Engineer: An arginine stands at the edge of a largely hydrophobic site on our target, a MarR family protein from Actinomadura.

The target sequence is: MTLMRLLGRIMKAAKKHGGPGGPPELVQRARDAGLAPRHIPVMVTLAMFGSAAVGELAGRIGLEPATTSQLVGELQRAGLVTKEADERDRRRTVISVAAPWRPVVEEFARTKLTAARRTMDALTPVEREHFLRGLRLLAEAQDEVLAETPPADPPPCPLDPPA

The starting design, an 82-residue minibinder, is: GPIDELRRAIESFDGNPSRALGVITSAFAQATPRDRRGVMRLAAELAEKVVRETSDPDEVVFFIIMYFFLLEAYEDLERWDD

Computed backbone of the complex, before any changes:
Amino acid sequence: MTLMRLLGRIMKAAKKHGGPGGPPELVQRARDAGLAPRHIPVMVTLAMFGSAAVGELAGRIGLEPATTSQLVGELQRAGLVTKEADERDRRRTVISVAAPWRPVVEEFARTKLTAARRTMDALTPVEREHFLRGLRLLAEAQDEVLAETPPADPPPCPLDPPA
Amino acid sequence: GPIDELRRAIESFDGNPSRALGVITSAFAQATPRDRRGVMRLAAELAEKVVRETSDPDEVVFFIIMYFFLLEAYEDLERWDD
Repeated sequence: MTLMRLLGRIMKAAKKHGGPGGPPELVQRARDAGLAPRHIPVMVTLAMFGSAAVGELAGRIGLEPATTSQLVGELQRAGLVTKEADERDRRRTVISVAAPWRPVVEEFARTKLTAARRTMDALTPVEREHFLRGLRLLAEAQDEVLAETPPADPPPCPLDPPA
Repeated sequence: GPIDELRRAIESFDGNPSRALGVITSAFAQATPRDRRGVMRLAAELAEKVVRETSDPDEVVFFIIMYFFLLEAYEDLERWDD
């Protein structure tokens, strides 16, 4: 099976179970609330690891705690997350995906993470290194080809204004 | 600006995928239509460095997933701007 056919199968499966941009209902809610791409790491981290304090979120996504707290506040206002008492330490506040969105977010994260996790678990350390190197080499080769061949202009959309 | 931040992160990558993710997230948030192509190119270069230089596969998988979610959201935002 050729590499291009394998990539096509991976992309088709991703679209069938919610595309790379997330579940359509969640994406639409985020757009309607005026949220931005920078909110996505917060939501994905909560989907992957459950509830977390703001400091734990900040550490995982590599943003300052104050910035992360602002993002959490915006998500809470949009109804996507809630603040709850930590079950283990009720004086501690944790951030969770809001209950109406939890099943959709958890299912999307589960399908994406399970395939990646199973792949890494099925590979030896040497095979993991070769797999990741292969992906890098493919990306570099694609960049080189694009640099040698200017991209064709896309057909203009009838509704887009002229440049 | 976002171009300079990405260049510095590439040049001084310290083996921390979360810090690289934060730089990419901030650069996408700051990008203007005029610098989007450059931001996307440098973000890809940084992402490739993370994959190449990070030994923990769980950290690499987490980073790859986040990076692709951000790319999709950034491309959707571009479709909304003229």

How do they meet?

Analyst: Every structure and binding outcome here is computed, not measured. Binder helix 4 lays F62, M66 and F69 across target I40, P41, V44, M48 and F49. Helix 2 lies by target I61 and that arginine, R38, while helix 3 reaches target L132 and R136.

Engineer: Call the best design so far the parent. What does the binder substitution A29D do?

Analyst: The variant ranks higher and becomes the parent. On helix 2, alanine only grazes target R38, whereas aspartate rests against it and forms a salt bridge. That charge pairing probably explains the gain.

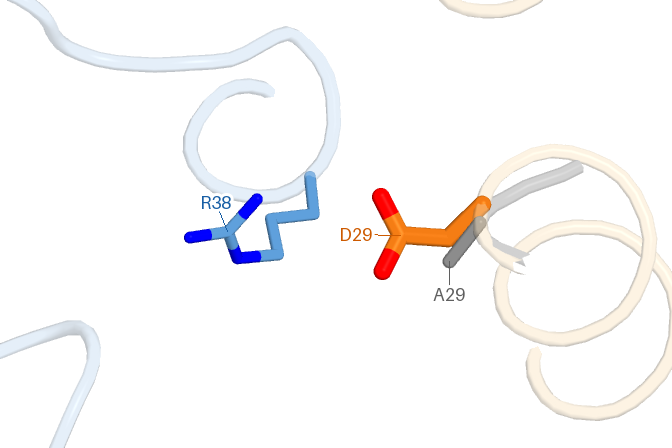
A29D beside target R38, with the old binder overlaid on the new pose, the old side chain gray, the new one orange and the target blue. In every panel, a dashed line is a polar contact in that particular model; the text counts only contacts that most of the models share.

Engineer: What about E72M, on helix 4?

Analyst: It scores level with the parent and is not kept. Both side chains lie against target P20, suggesting that this contact does not depend on charge.

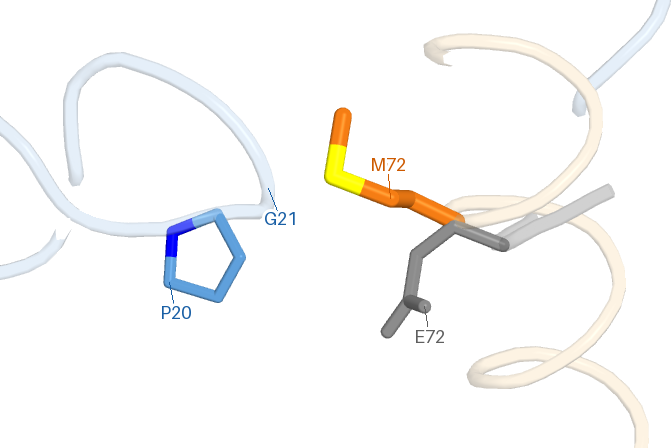
E72M with target P20 and G21.

Engineer: And F69I together with A73G?

Analyst: This variant outperforms the parent in silico, and both substitutions carry forward. Isoleucine keeps phenylalanine's contacts with target G21, I40 and V44, giving up P20 and F108 while adding P41. A turn along helix 4, glycine loosens the contact with target P37. Smaller side chains may let the helix settle differently, but neither substitution can be credited alone.

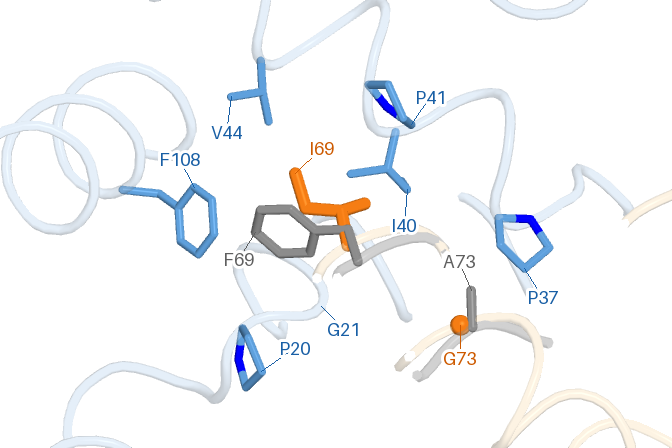
F69I and A73G among target P20, G21, P37, I40, P41, V44 and F108.

Engineer: How does A44D with I69F fare?

Analyst: It ranks far lower. On helix 3, alanine touches target R136, but aspartate finds no lasting partner. The restored phenylalanine leaves target G21, I40 and P41 for F108, K112 and L113, and the binder shifts. The bulky ring may displace it, although A44D could also be responsible.

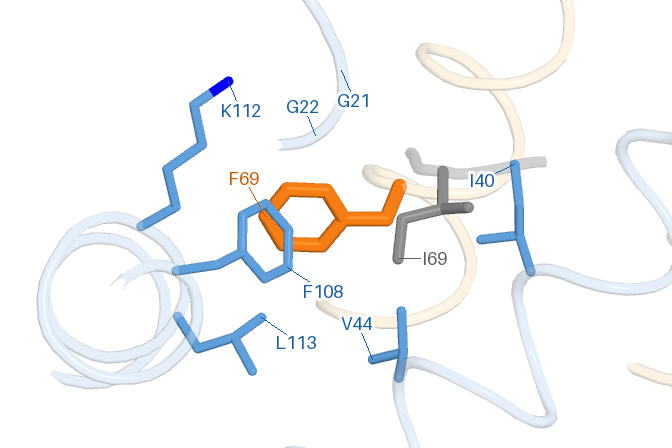
I69F with target G21, I40, V44, F108, K112 and L113.

Engineer: What happens with W80R, near the end of helix 4?

Analyst: The variant is expected to be a much weaker binder. Tryptophan rests on target V27 and R31, while arginine brings a positive charge close to R31. Repulsion may contribute in this parent, but distant contacts go too, including a salt bridge from binder R37 to target E144.

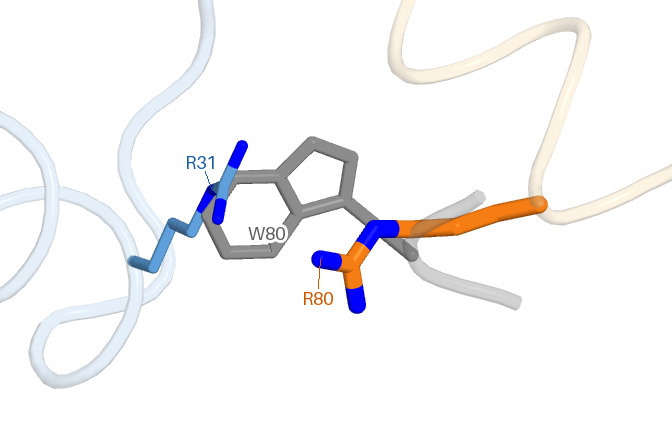
W80R near target R31, with the old binder overlaid on the new pose.

Engineer: And V61L combined with W80R?

Analyst: That scores far below the parent. On helix 4, leucine meets the same target residues as valine, A116, R117 and M120, while the arginine hardly reaches target R31. Since W80R alone does similar harm, this says little about leucine.

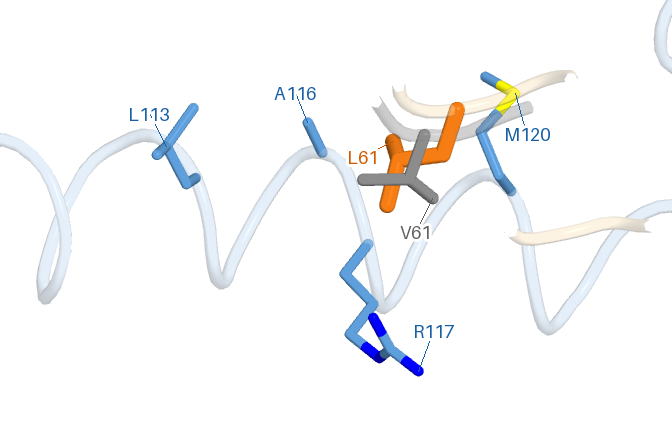
V61L with target L113, A116, R117 and M120.

Engineer: What does G22A do on helix 2?

Analyst: The variant is far less likely to bind, by the model. The glycine sits in light contact with target I61, G62 and L63, and with alanine the binder cannot be placed reliably. There may be no room for even a methyl group where the backbones approach.

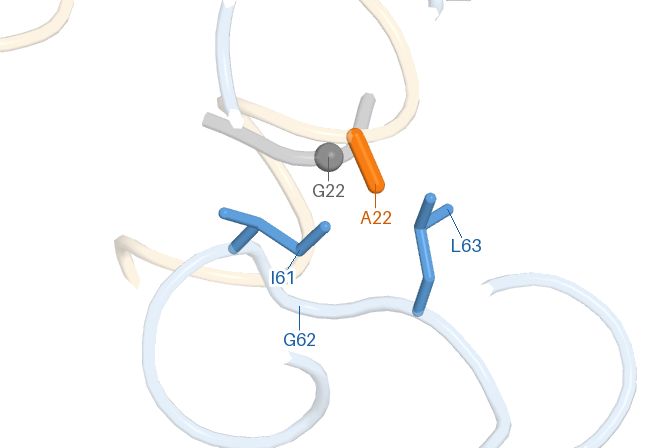
G22A beside target I61, G62 and L63.

Engineer: How about R52S with L70A?

Analyst: The pair underperforms by a wide margin in silico. On helix 3, serine keeps target P125 but loses V126 and the salt bridge to E129. On helix 4, alanine gives up leucine's packing against target R38 and P41. Binder D29 also loses its salt bridge, so shortening these side chains seems to cost both charge pairing and packing.

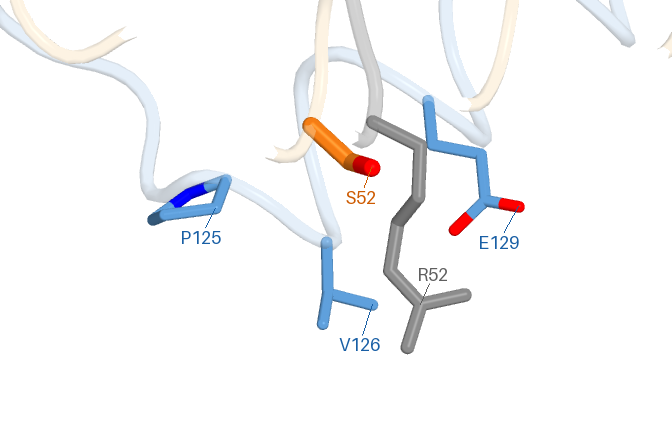
R52S with target P125, V126 and E129.

Engineer: What comes of E72N?

Analyst: The ranking is essentially unchanged, so the parent stays. Glutamate touches target G21, and asparagine touches both P20 and G21. As with methionine, this target loop seems fairly indifferent to the side chain.

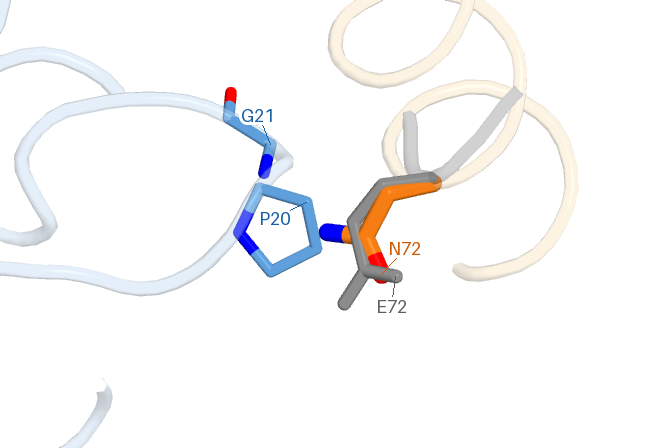
E72N beside target P20 and G21.

Engineer: And S26E with P57V?

Analyst: This variant is expected to be a stronger binder and becomes the parent. On helix 2, glutamate reaches target L63, where serine has no stable contact. At the start of helix 4, proline only brushes target D121, whereas valine lies against R117 and M120. Both add packing, and either or both could account for the gain.

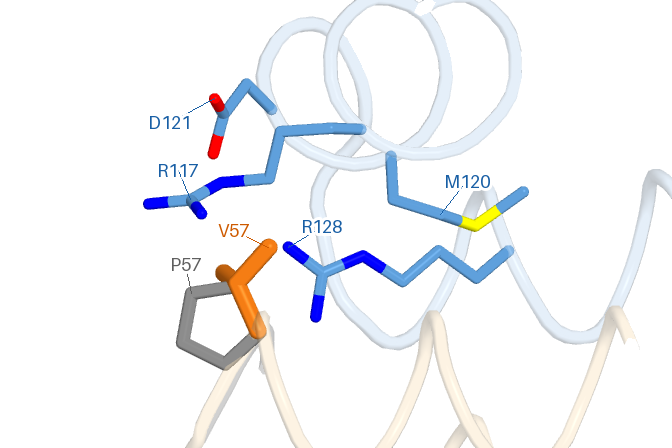
P57V with target R117, M120, D121 and R128.

Engineer: What is the outcome for T54D with F68H?

Analyst: It ranks far below the parent, with no dependable pose from which to read new contacts. In the parent, loop residue T54 skims target R128, and F68 on helix 4 sits against target P20 and L132. A more polar ring may suit those nonpolar partners poorly, but the aspartate's effect cannot be separated out.

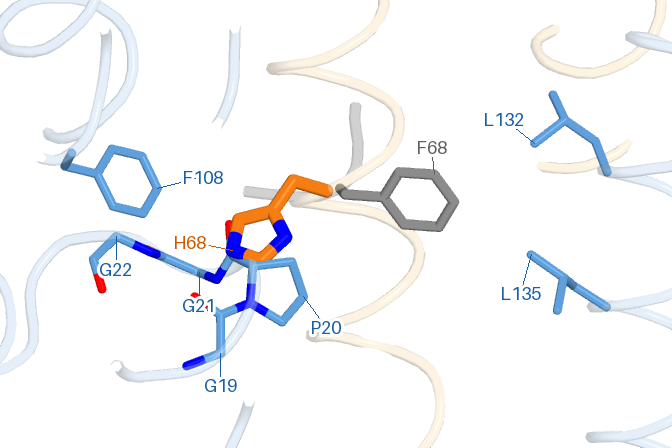
F68H near target P20, F108, L132 and L135, with the variant overlaid on the parent's pose.

Engineer: How does E48K with D58M compare?

Analyst: It scores below the parent. On helix 3, glutamate forms salt bridges with target R133 and R136, while lysine pairs with E140 instead. On helix 4, methionine replaces aspartate's salt bridge to target R117 with packing on L113 and R117. These arginines appear to favor acidic partners, though neither substitution is tested alone.

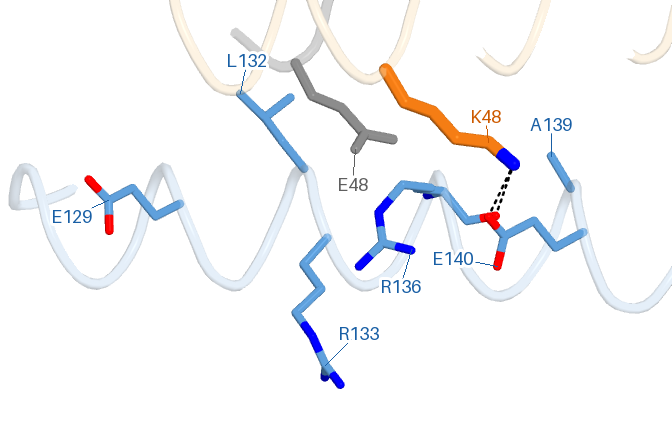
E48K among target L132, R133, R136 and E140.

Engineer: And R37F with V61I?

Analyst: By the model, that variant is much less likely to bind. The arginine on helix 3 scarcely touches target D143, and phenylalanine holds no contact. Isoleucine keeps target A116 and M120 but loses R117, and binder E48 loses its salt bridge to target R133. The local changes are modest and do not clearly explain so large a drop.

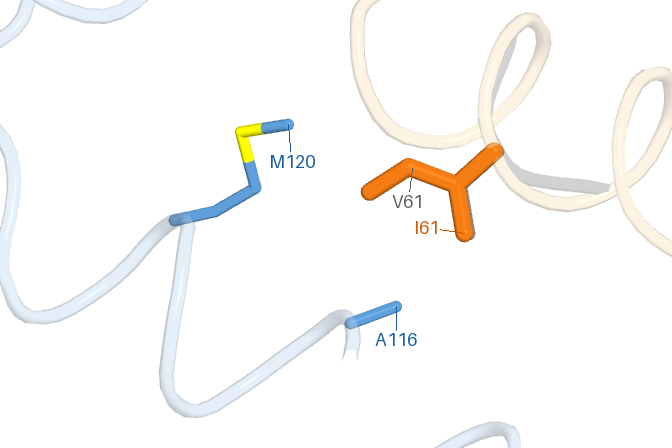
V61I with target A116 and M120, with the old binder overlaid on the new pose.

Engineer: What about I64V with F68R, both on helix 4?

Analyst: It underperforms heavily in silico. Both parent residues lean on target L132, and F68 also on P20. Valine merely grazes target M120, and arginine settles on nothing. Losing the hydrophobic cover over L132 is a plausible cause.

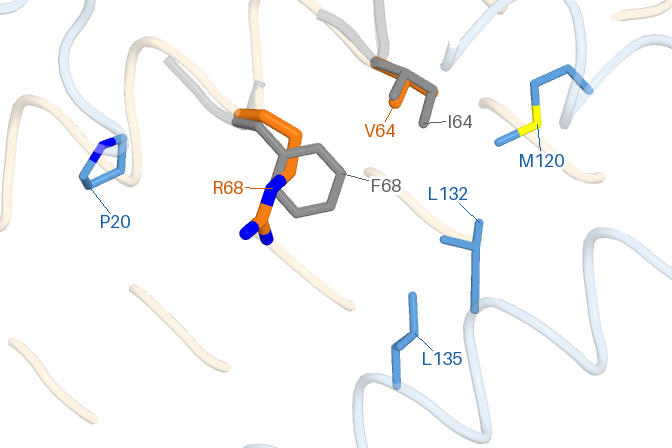
I64V and F68R with target P20, M120, L132 and L135.

Engineer: What does W80R do in the current parent?

Analyst: Here it ranks about the same, and is not kept. Tryptophan touches target V27, A30, R31, L35, A36, P37 and I40, while arginine retains only R31, against a like charge. The contacts do not explain why this is tolerated now and so costly earlier; the effect apparently depends on the rest of the binder.

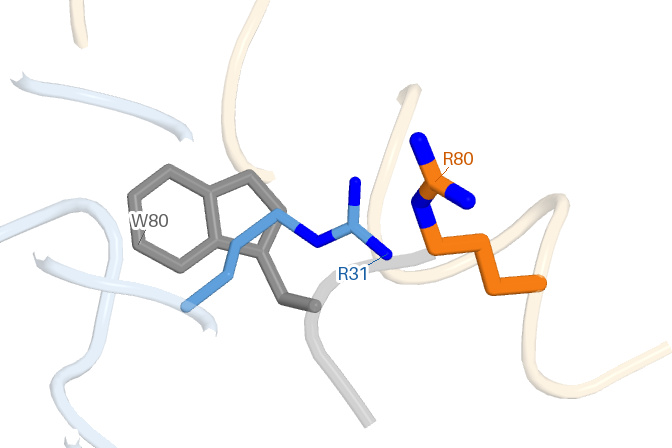
W80R beside target R31, with the old binder superimposed on the new pose.

Engineer: And Y74D?

Analyst: It is expected to be a weaker binder. The tyrosine on helix 4 lies against target P37 and R38, and aspartate holds neither. An acid near an arginine does not guarantee a salt bridge, and this one may be too short to reach.

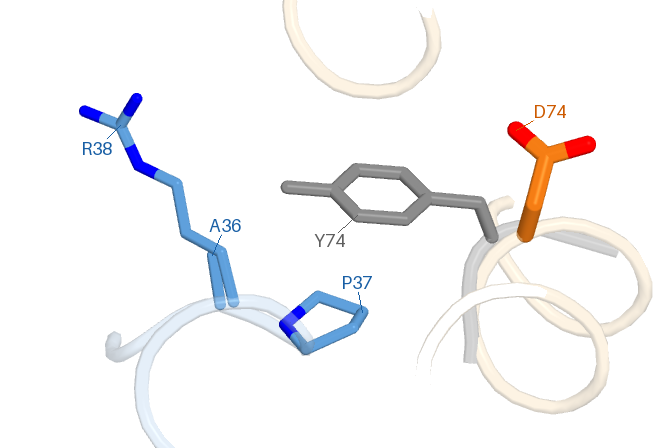
Y74D with target A36, P37 and R38.

Engineer: How does L70Y fare?

Analyst: It ranks much lower. Leucine fits against target R38 and P41. Tyrosine keeps P41 and hydrogen-bonds to the backbone of target I61, but binder G22 loses its own backbone bond to I61, and binder S18 and T25 lose packing. The larger ring may push helix 2 out of place.

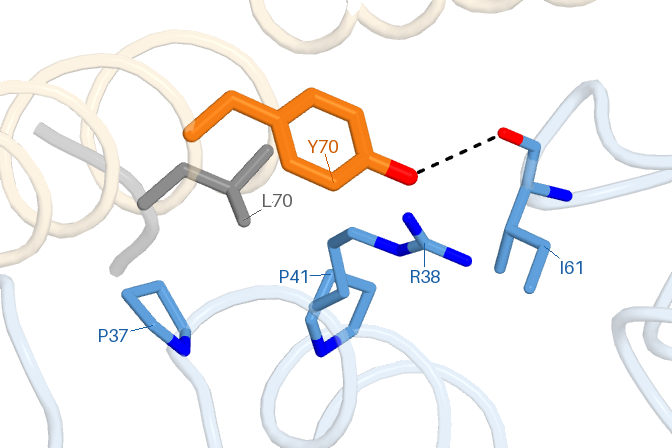
L70Y among target P37, R38, P41 and I61.

Engineer: Which design is best overall?

Analyst: The one carrying S26E, A29D, P57V, F69I and A73G. It ranks far above the start, and its interface is predicted with confidence.

Its sequence is: GPIDELRRAIESFDGNPSRALGVITEAFDQATPRDRRGVMRLAAELAEKVVRETSDVDEVVFFIIMYFILLEGYEDLERWDD

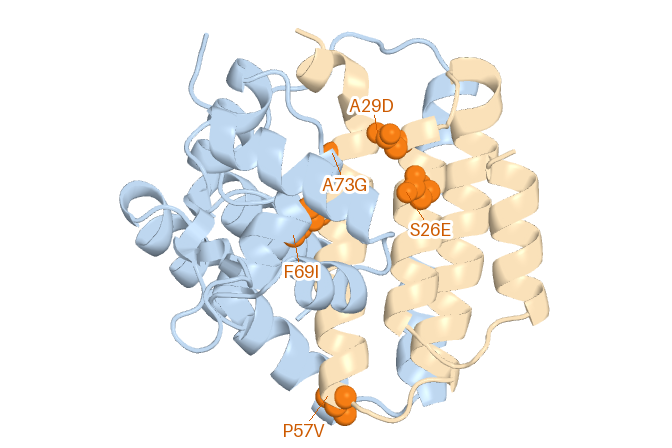
The whole final complex, with the target pale blue, the binder pale orange and the side chains that differ from the start as orange spheres.

Engineer: So what does this target want from a binder?

Analyst: The predictions favor a hydrophobic face on helix 4. Binder V57 and V61 cover target M120, F62 and I65 meet target M48, M66, I69 and L70 surround target P41, and I64 and F68 cover target L132. Around that face they favor complementary charges, with binder D29, E48, D58 and R52 pairing with target R38, R133 and R136, R117, and E129 respectively.

Single substitutions give the clearest guidance on the binder: aspartate at 29, glycine at 22, leucine over tyrosine at 70, and tyrosine over aspartate at 74. Position 72 is tolerant, and tryptophan is the safer choice at 80. The model disfavors extra bulk near target I61 and, on the less certain evidence of paired substitutions, polar residues at binder position 68 and the loss of the flanking salt bridges.